Shaping a minibinder for a bacterial protein-glutamate methylesterase

An arginine projects from a helix of the target, a bacterial protein-glutamate methylesterase, offering a charged tip and a long aliphatic stem beside a patch of leucines.

Target sequence: MVDLVVIGASWGGLRALRAVLAPLTPDFPAPILIVQHRSDEESALAELLARTCALTVREAEDKDRLQAGTVLLAPHGYHLLVEGDEAILSVDDPVRFSRPSIDVLLESAAEHGDRAVGVVLTGANADGAAGLAAIRRRGGIAIVQDPQSAERPQMPRAALAAVPDAQVRPLEQIGPELMRICAPSTARPGAA

Starting minibinder, 63 residues: SRQEELREAMRRAYRRMDDLERSGSDPAEARRLFRLLLRFLDAYIEEFGRDEAVAAFDEVLAE

Backbone model:
Amino acid sequence: MVDLVVIGASWGGLRALRAVLAPLTPDFPAPILIVQHRSDEESALAELLARTCALTVREAEDKDRLQAGTVLLAPHGYHLLVEGDEAILSVDDPVRFSRPSIDVLLESAAEHGDRAVGVVLTGANADGAAGLAAIRRRGGIAIVQDPQSAERPQMPRAALAAVPDAQVRPLEQIGPELMRICAPSTARPGAA
Amino acid sequence: SRQEELREAMRRAYRRMDDLERSGSDPAEARRLFRLLLRFLDAYIEEFGRDEAVAAFDEVLAE
């Protein structure tokens, strides 16, 4: 059963994140962690999403426990990581000119194996591609926004090049797909 | 009408913010416009309710 969703977005991220989160119901059964590249003031994005989404949306704090139905955004100037069932903030050096970095989040989520879903949305650089590949190599699900539906297709294209078997979805279909994948009634295949 | 005024205010703030972020110029103004968009959304929620405000917000984002 999937128990973790990690999402990366950059240029055009407000529209993309709103579209992904809009259809999610308050009983969404997994925590969602987001890195969104943009200017150095992240709190307005979290506030806009919190007012428009059924889920609880806020900036992550160090050692936040991951809770179903909660969306945590990386604050400006910190990397966001997953360790076990906690969100961790780090001030390690920027990766590919970014802190937060999408790759840092997604690579950390790969330790959840087949219980993680990685999503790469619109953006103008290649951040997220390596992290999505790490998730896929560990048996997780990789979703890439259809480049034709992205305001900046460079990031989805780089992710798809790194993960050729990723699911490619138009923006408006990613939220419904997350609800299907994370549905609690789905039994895991036997481990035998 | 008041709803149309708020929707137009949100649209202008979002479009200008989006243009500034796309060009990479004047990040302080882009940040101010982002906060202004939030203020207009809050006003819309207070005056007409959350469902109406979210619908208007989504229309602005889709344009």

That arginine is target Arg51, and the patch comprises Leu14, Leu45 and Leu48. The binder meets them mainly with its second and third helices. Every structure and binding outcome here is computed rather than measured. Each round makes one or more substitutions in the incumbent, the best binder so far, which stays in place unless a variant improves on it.

1. Problem: Is binding preserved, improved or reduced following Leu41Pro? Solution: Greatly reduced, the prediction says. Binder Leu41, in helix 2, rests against target Arg51, whereas the variant has no reliable placement on the target. Proline lacks the backbone NH that a helix uses for hydrogen bonding, so it probably distorts this part of the binding face.

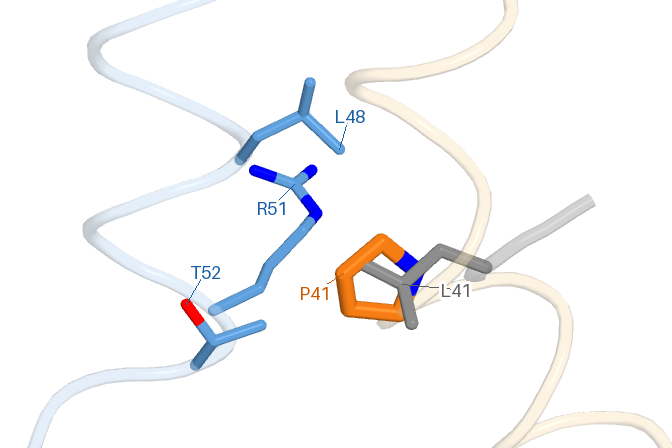
Leu41Pro laid onto the incumbent's pose, with the old side chain gray, the new one orange and target Leu48, Arg51 and Thr52 blue. Dashes in these pictures mark polar contacts in a single prediction; the text counts only contacts that most of the models share.

2. Problem: In brief, what is the expected effect of Arg22Val, Leu41Met and Leu61Asn? Solution: They are expected to diminish binding sharply. In the incumbent, Arg22 of helix 1 grazes target Trp11 and Arg152, Leu41 meets target Arg51, and Leu61 of helix 3 nestles against target Leu14, Arg15 and Arg18. No convincing complex emerges for the variant. Polar asparagine may replace leucine poorly, but the three effects cannot be separated.

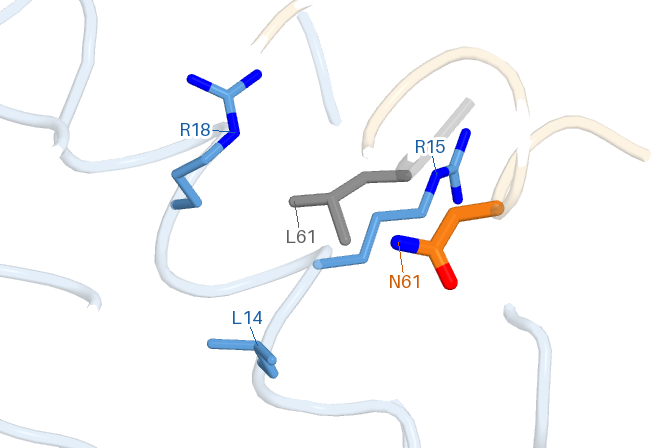
Leu61Asn with target Leu14, Arg15 and Arg18.

3. Problem: True or false: Ala62Pro would boost affinity. Solution: False; predicted affinity falls steeply. Binder Ala62, at the end of helix 3, has no lasting target contact, yet the variant's position becomes uncertain. Proline may disturb neighbouring Leu61, which makes a backbone hydrogen bond to target Arg15.

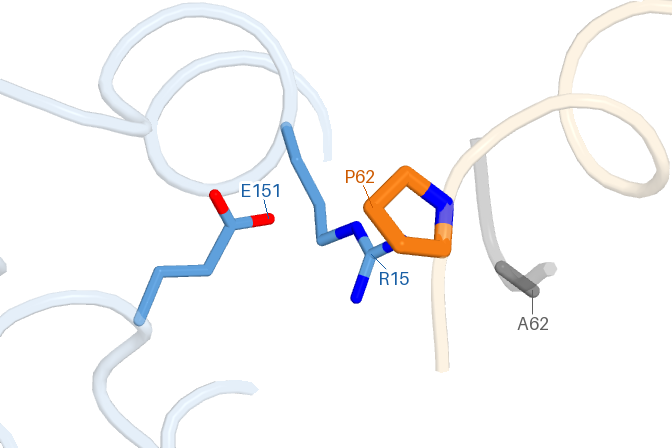
Ala62Pro laid onto the incumbent's pose, with target Arg15 and Glu151.

4. Problem: If Met10Phe, Leu41Phe and Glu46Arg were the only differences from the incumbent, would binding remain the same? Solution: No, it is predicted to decrease greatly. Of these binder residues, only Leu41 steadily touches the target, at Arg51, and the variant finds no dependable fit. A ring there might crowd the interface, though the substitutions at 10 (helix 1) and 46 (helix 2) could also unsettle the fold.

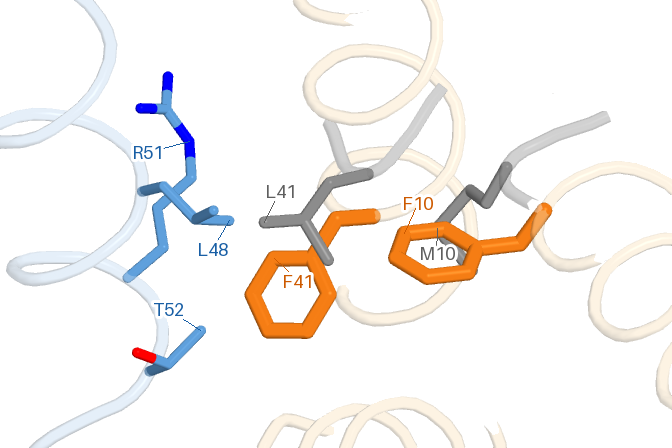
Leu41Phe and Met10Phe with target Leu48, Arg51 and Thr52.

5. Problem: Predict the effect of Leu61Tyr on complex formation. Solution: It is predicted to be strongly disfavoured. The leucine fits against target Leu14, Arg15 and Arg18; with tyrosine, the binding arrangement is unresolved. A longer, rigid side chain with a polar tip may not fit that space.

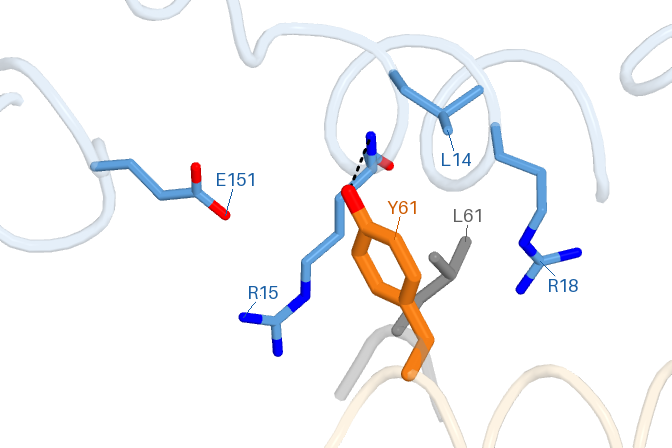
Leu61Tyr with target Leu14, Arg15, Arg18 and Glu151.

6. Problem: Is binding preserved, improved or reduced following Tyr14Gln, Asp18Phe and Asp42Tyr? Solution: Predicted binding is much reduced. On binder helix 1, Tyr14 covers target Leu14 and Asp18 lies near target Glu151; on helix 2, Asp42 forms a salt bridge with target Arg51. The variant cannot be placed with confidence. Losing the ring at 14 or the charge at 42 could be responsible, but neither is tested alone.

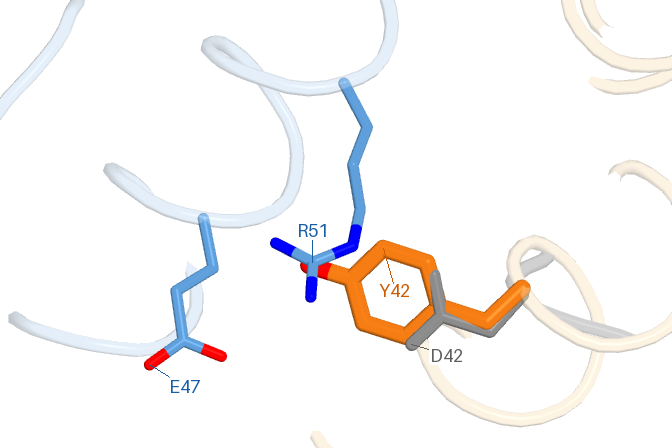
Asp42Tyr laid onto the incumbent's pose, with target Glu47 and Arg51.

7. Problem: What should Phe57Asn do to binding? Solution: It is expected to diminish binding greatly. From helix 3, binder Phe57 spans target Leu14, Leu48 and Thr52. Asparagine keeps only Thr52, and binder Leu61 also loses target Leu14. New contacts, including a hydrogen bond from binder Glu21 to the backbone of target Gly12, apparently cannot compensate for uncovering the leucines.

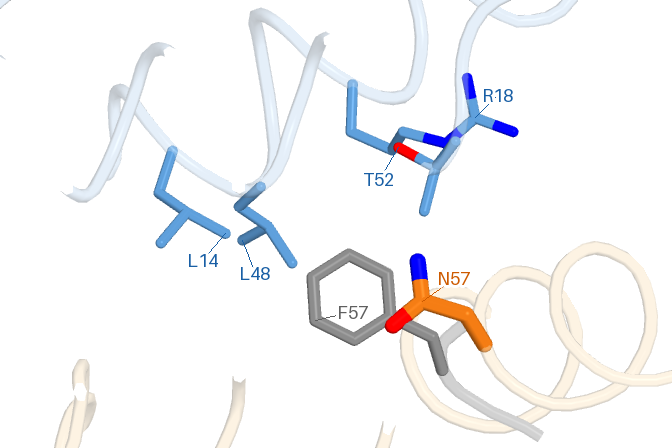
Phe57Asn with target Leu14, Arg18, Leu48 and Thr52.

8. Problem: True or false: Asp18Ser would raise affinity. Solution: True, predicted affinity goes up. The aspartate holds a negative charge near target Glu151, while neutral serine merely brushes target Trp11. Relief of that repulsion is the likely benefit, even though binder Asp42 lies less snugly against target Arg51. This variant becomes the incumbent.

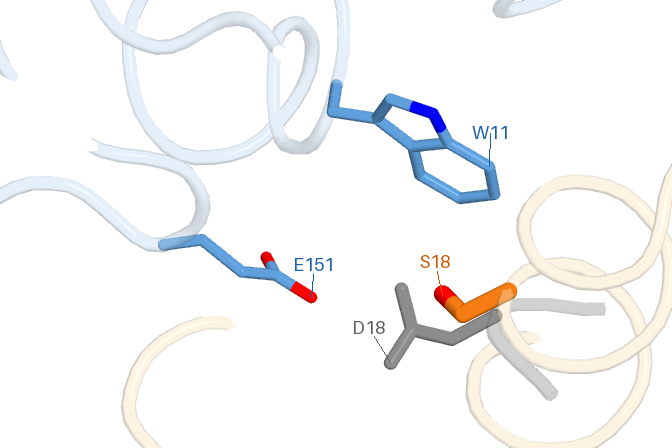
Asp18Ser with target Trp11 and Glu151.

9. Problem: If Glu52Arg were the only difference from the incumbent, would binding remain the same? Solution: Yes, it is predicted to stay about the same. Neither side chain at this helix 3 position steadily engages the target, which probably explains why reversing the charge matters so little. The incumbent keeps Glu52.

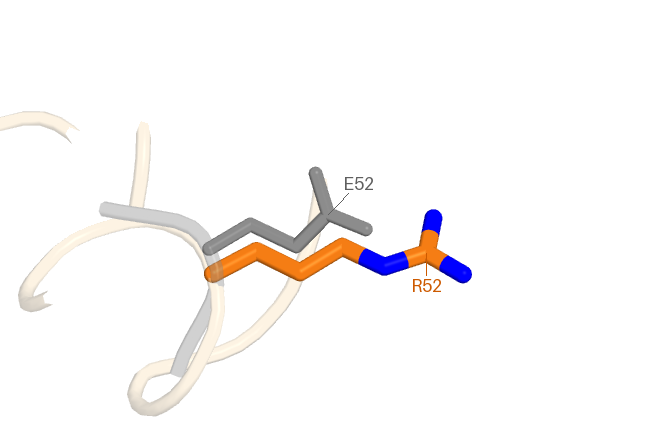
Glu52Arg, with no target residue near enough to draw.

10. Problem: Predict the effect of Phe34Leu, Val54Ile and Phe57Leu on complex formation. Solution: It is predicted to be favoured. In helix 2, binder Leu34 keeps the former ring's contacts with target Ala44 and Leu45 but gives up Leu14 and Leu48. In helix 3, Ile54 meets target Thr52 as valine does, while Leu57 loses target Leu14 and only skims Leu48 and Thr52. These sparser contacts do not explain the gain, and no single substitution can claim it. All three pass into the incumbent.

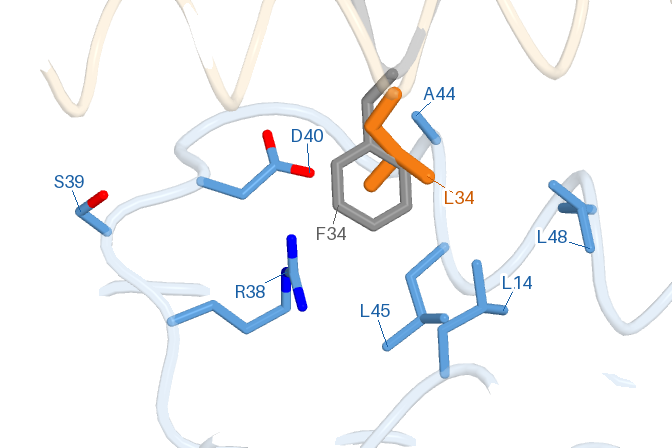
Phe34Leu with nearby target residues, including Leu14, Ala44, Leu45 and Leu48.

11. Problem: Is binding preserved, improved or reduced when this incumbent receives Ala62Pro? Solution: Modelled binding is greatly reduced. Alanine only brushes target Arg15. Proline gains a backbone hydrogen bond to it, but binder Leu61 loses its own bond to that arginine and its contact with target Leu14. As in round 3, proline seems to disturb its neighbour.

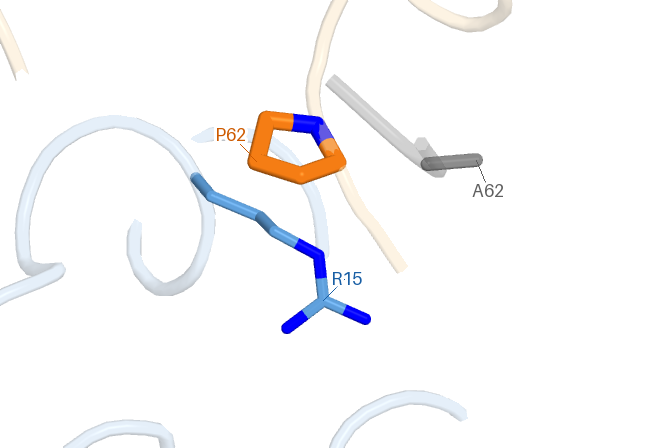
Ala62Pro with target Arg15.

12. Problem: Briefly, what is the expected effect of Ile54Met? Solution: It is expected to weaken binding severely. Methionine keeps the contact with target Thr52 and reaches target Arg18, and binder Arg35 gains a salt bridge with target Glu47. However, binder Leu38 loses target Ala44, and binder Arg50 loses its hydrogen bond to the backbone of target Cys53. The longer side chain may shift the binder in a way that compact valine and isoleucine do not.

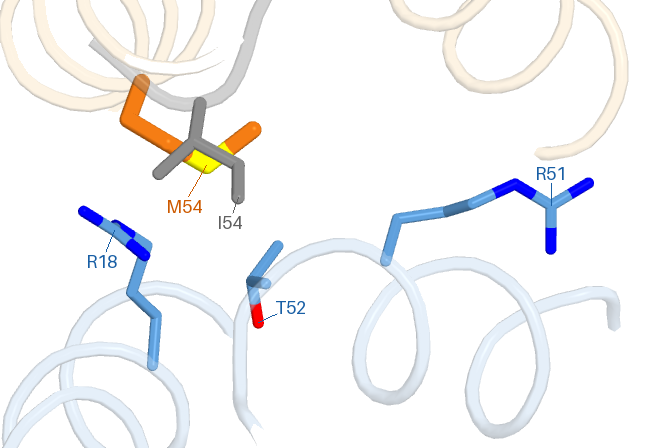
Ile54Met with target Arg18, Arg51 and Thr52.

13. Problem: True or false: Glu21Tyr would boost affinity. Solution: False; predicted affinity goes down. Binder Glu21, in helix 1, lightly touches target Trp11, Gly12 and Arg38, whereas tyrosine settles against Trp11. That contact may be worth less than a negative charge near target Arg38.

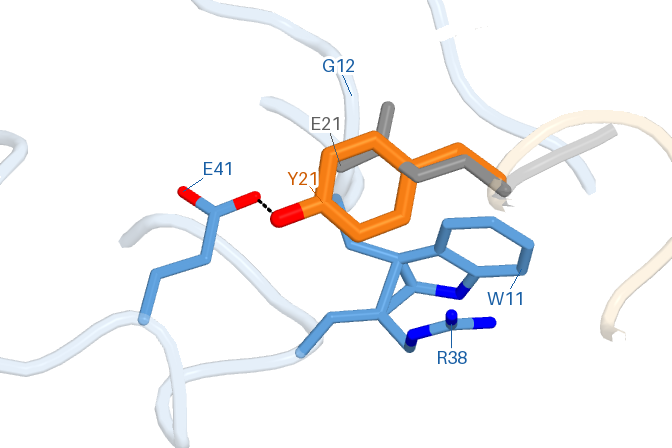
Glu21Tyr with target Trp11, Gly12, Arg38 and Glu41.

14. Problem: With Glu21Met as the only difference, would binding remain the same? Solution: No, it is predicted to decrease. Methionine turns glutamate's light touch on target Trp11 into a firm one and adds a backbone hydrogen bond to target Arg152, but binder Leu61 loses target Leu14. Again, glutamate seems to suit this spot better than a more hydrophobic residue.

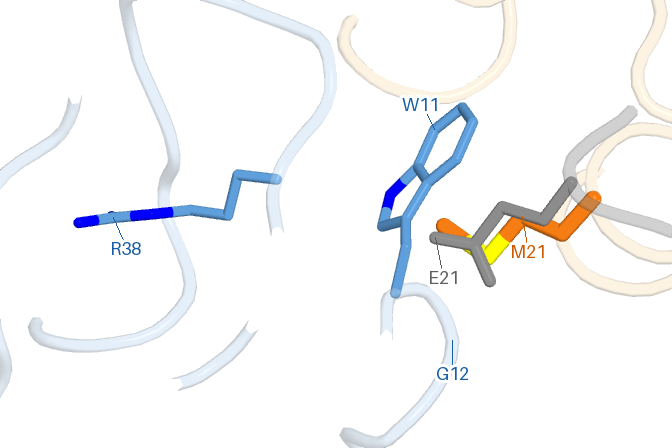
Glu21Met with target Trp11, Gly12 and Arg38.

15. Problem: Predict the effect of Glu21Phe, Leu34Val and Leu38Gln on complex formation. Solution: It is predicted to be heavily disfavoured. In helix 2, binder Leu34 contacts target Ala44 and Leu45, and binder Leu38 lies across target Ala44, Glu47, Leu48 and Arg51. The variant has no trustworthy placement. Shortening one leucine and making the other polar plausibly erodes the nonpolar face, though losing Glu21 may contribute.

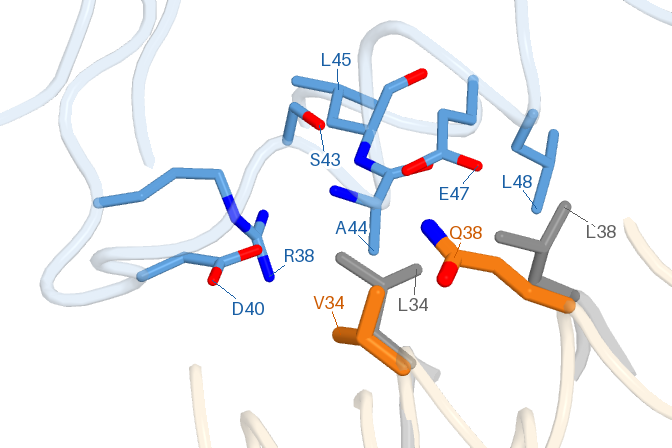
Leu38Gln and Leu34Val laid onto the incumbent's pose, with target residues including Ala44, Leu45, Glu47 and Leu48.

16. Problem: Is binding preserved, improved or reduced following Leu57Phe? Solution: Improved, according to the prediction. Where leucine only skims target Leu48 and Thr52, the restored ring presses against both and reaches target Leu14 and Arg18. Binder Leu34 also gains target Leu48. The broader side chain appears to fill this surface better, and the variant becomes the incumbent.

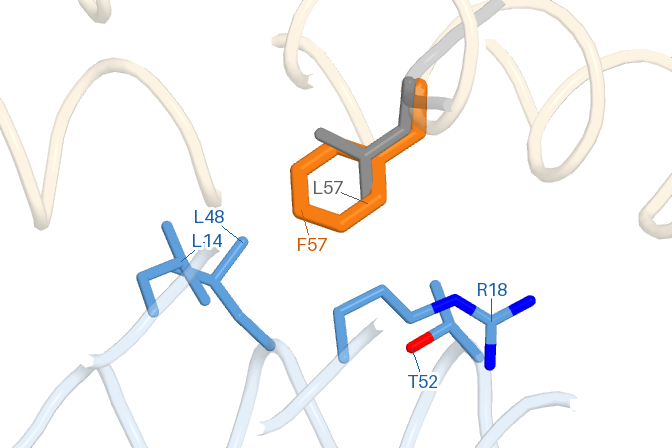
Leu57Phe with target Leu14, Arg18, Leu48 and Thr52.

17. Problem: In short, what is expected of Glu21Gln, Asp42Ile and Phe57His? Solution: They are expected to diminish binding greatly. The incumbent's Glu21 grazes target Trp11 and Gly12, its Asp42 pairs with target Arg51, and its Phe57 covers target Leu14 and Leu48. No well-defined complex results for the variant. Isoleucine cannot form the salt bridge and histidine is more polar than phenylalanine, but each substitution's share is unknown.

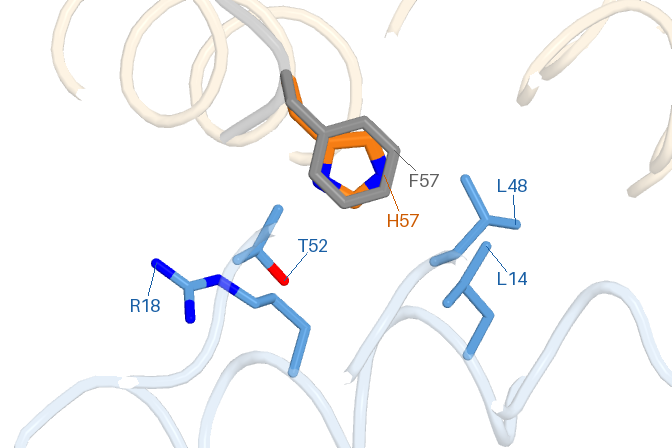
Phe57His laid onto the incumbent's pose, with target Leu14, Arg18, Leu48 and Thr52.

The best design comes from round 16 and carries Asp18Ser, Phe34Leu and Val54Ile. It is predicted to bind far better than the start, with a confidently modelled interface.

Final sequence: SRQEELREAMRRAYRRMSDLERSGSDPAEARRLLRLLLRFLDAYIEEFGRDEAIAAFDEVLAE

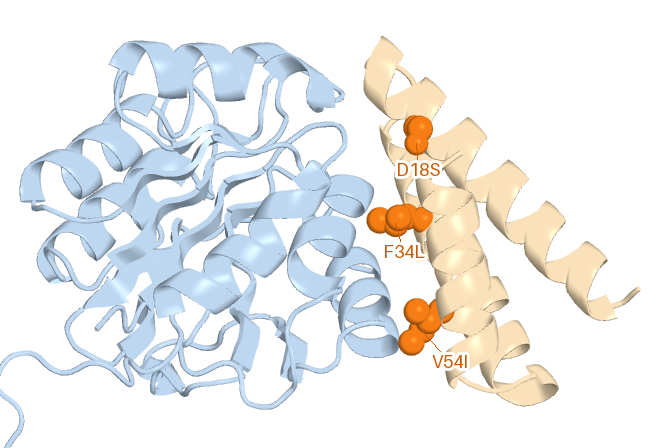
The final complex, with the target pale blue, the binder pale orange and side chains that differ from the start as orange spheres.

The predictions favour a nonpolar face over target Leu14, Ala44, Leu48 and Thr52. On the binder, Phe57 outperforms both leucine and asparagine, and leucine suits position 61 better than tyrosine. Tyr14, leucines at 34, 37, 38 and 41, and a compact branched residue at 54 complete the face, although Leu34 and Ile54 show their advantage over the starting residues only as a pair.

Around that face, the favoured design matches charges: binder Asp42 with target Arg51, binder Asp58 with target Arg18, and binder Arg22 with target Glu151. Binder Arg50 hydrogen-bonds to the backbone of target Arg51 and Cys53. The predictions also favour neutral serine over aspartate at binder position 18, and keeping glutamate at 21. They argue against proline at 41 or 62, methionine at 54, polar residues over the leucine patch, and added contacts that come at the cost of the existing fit.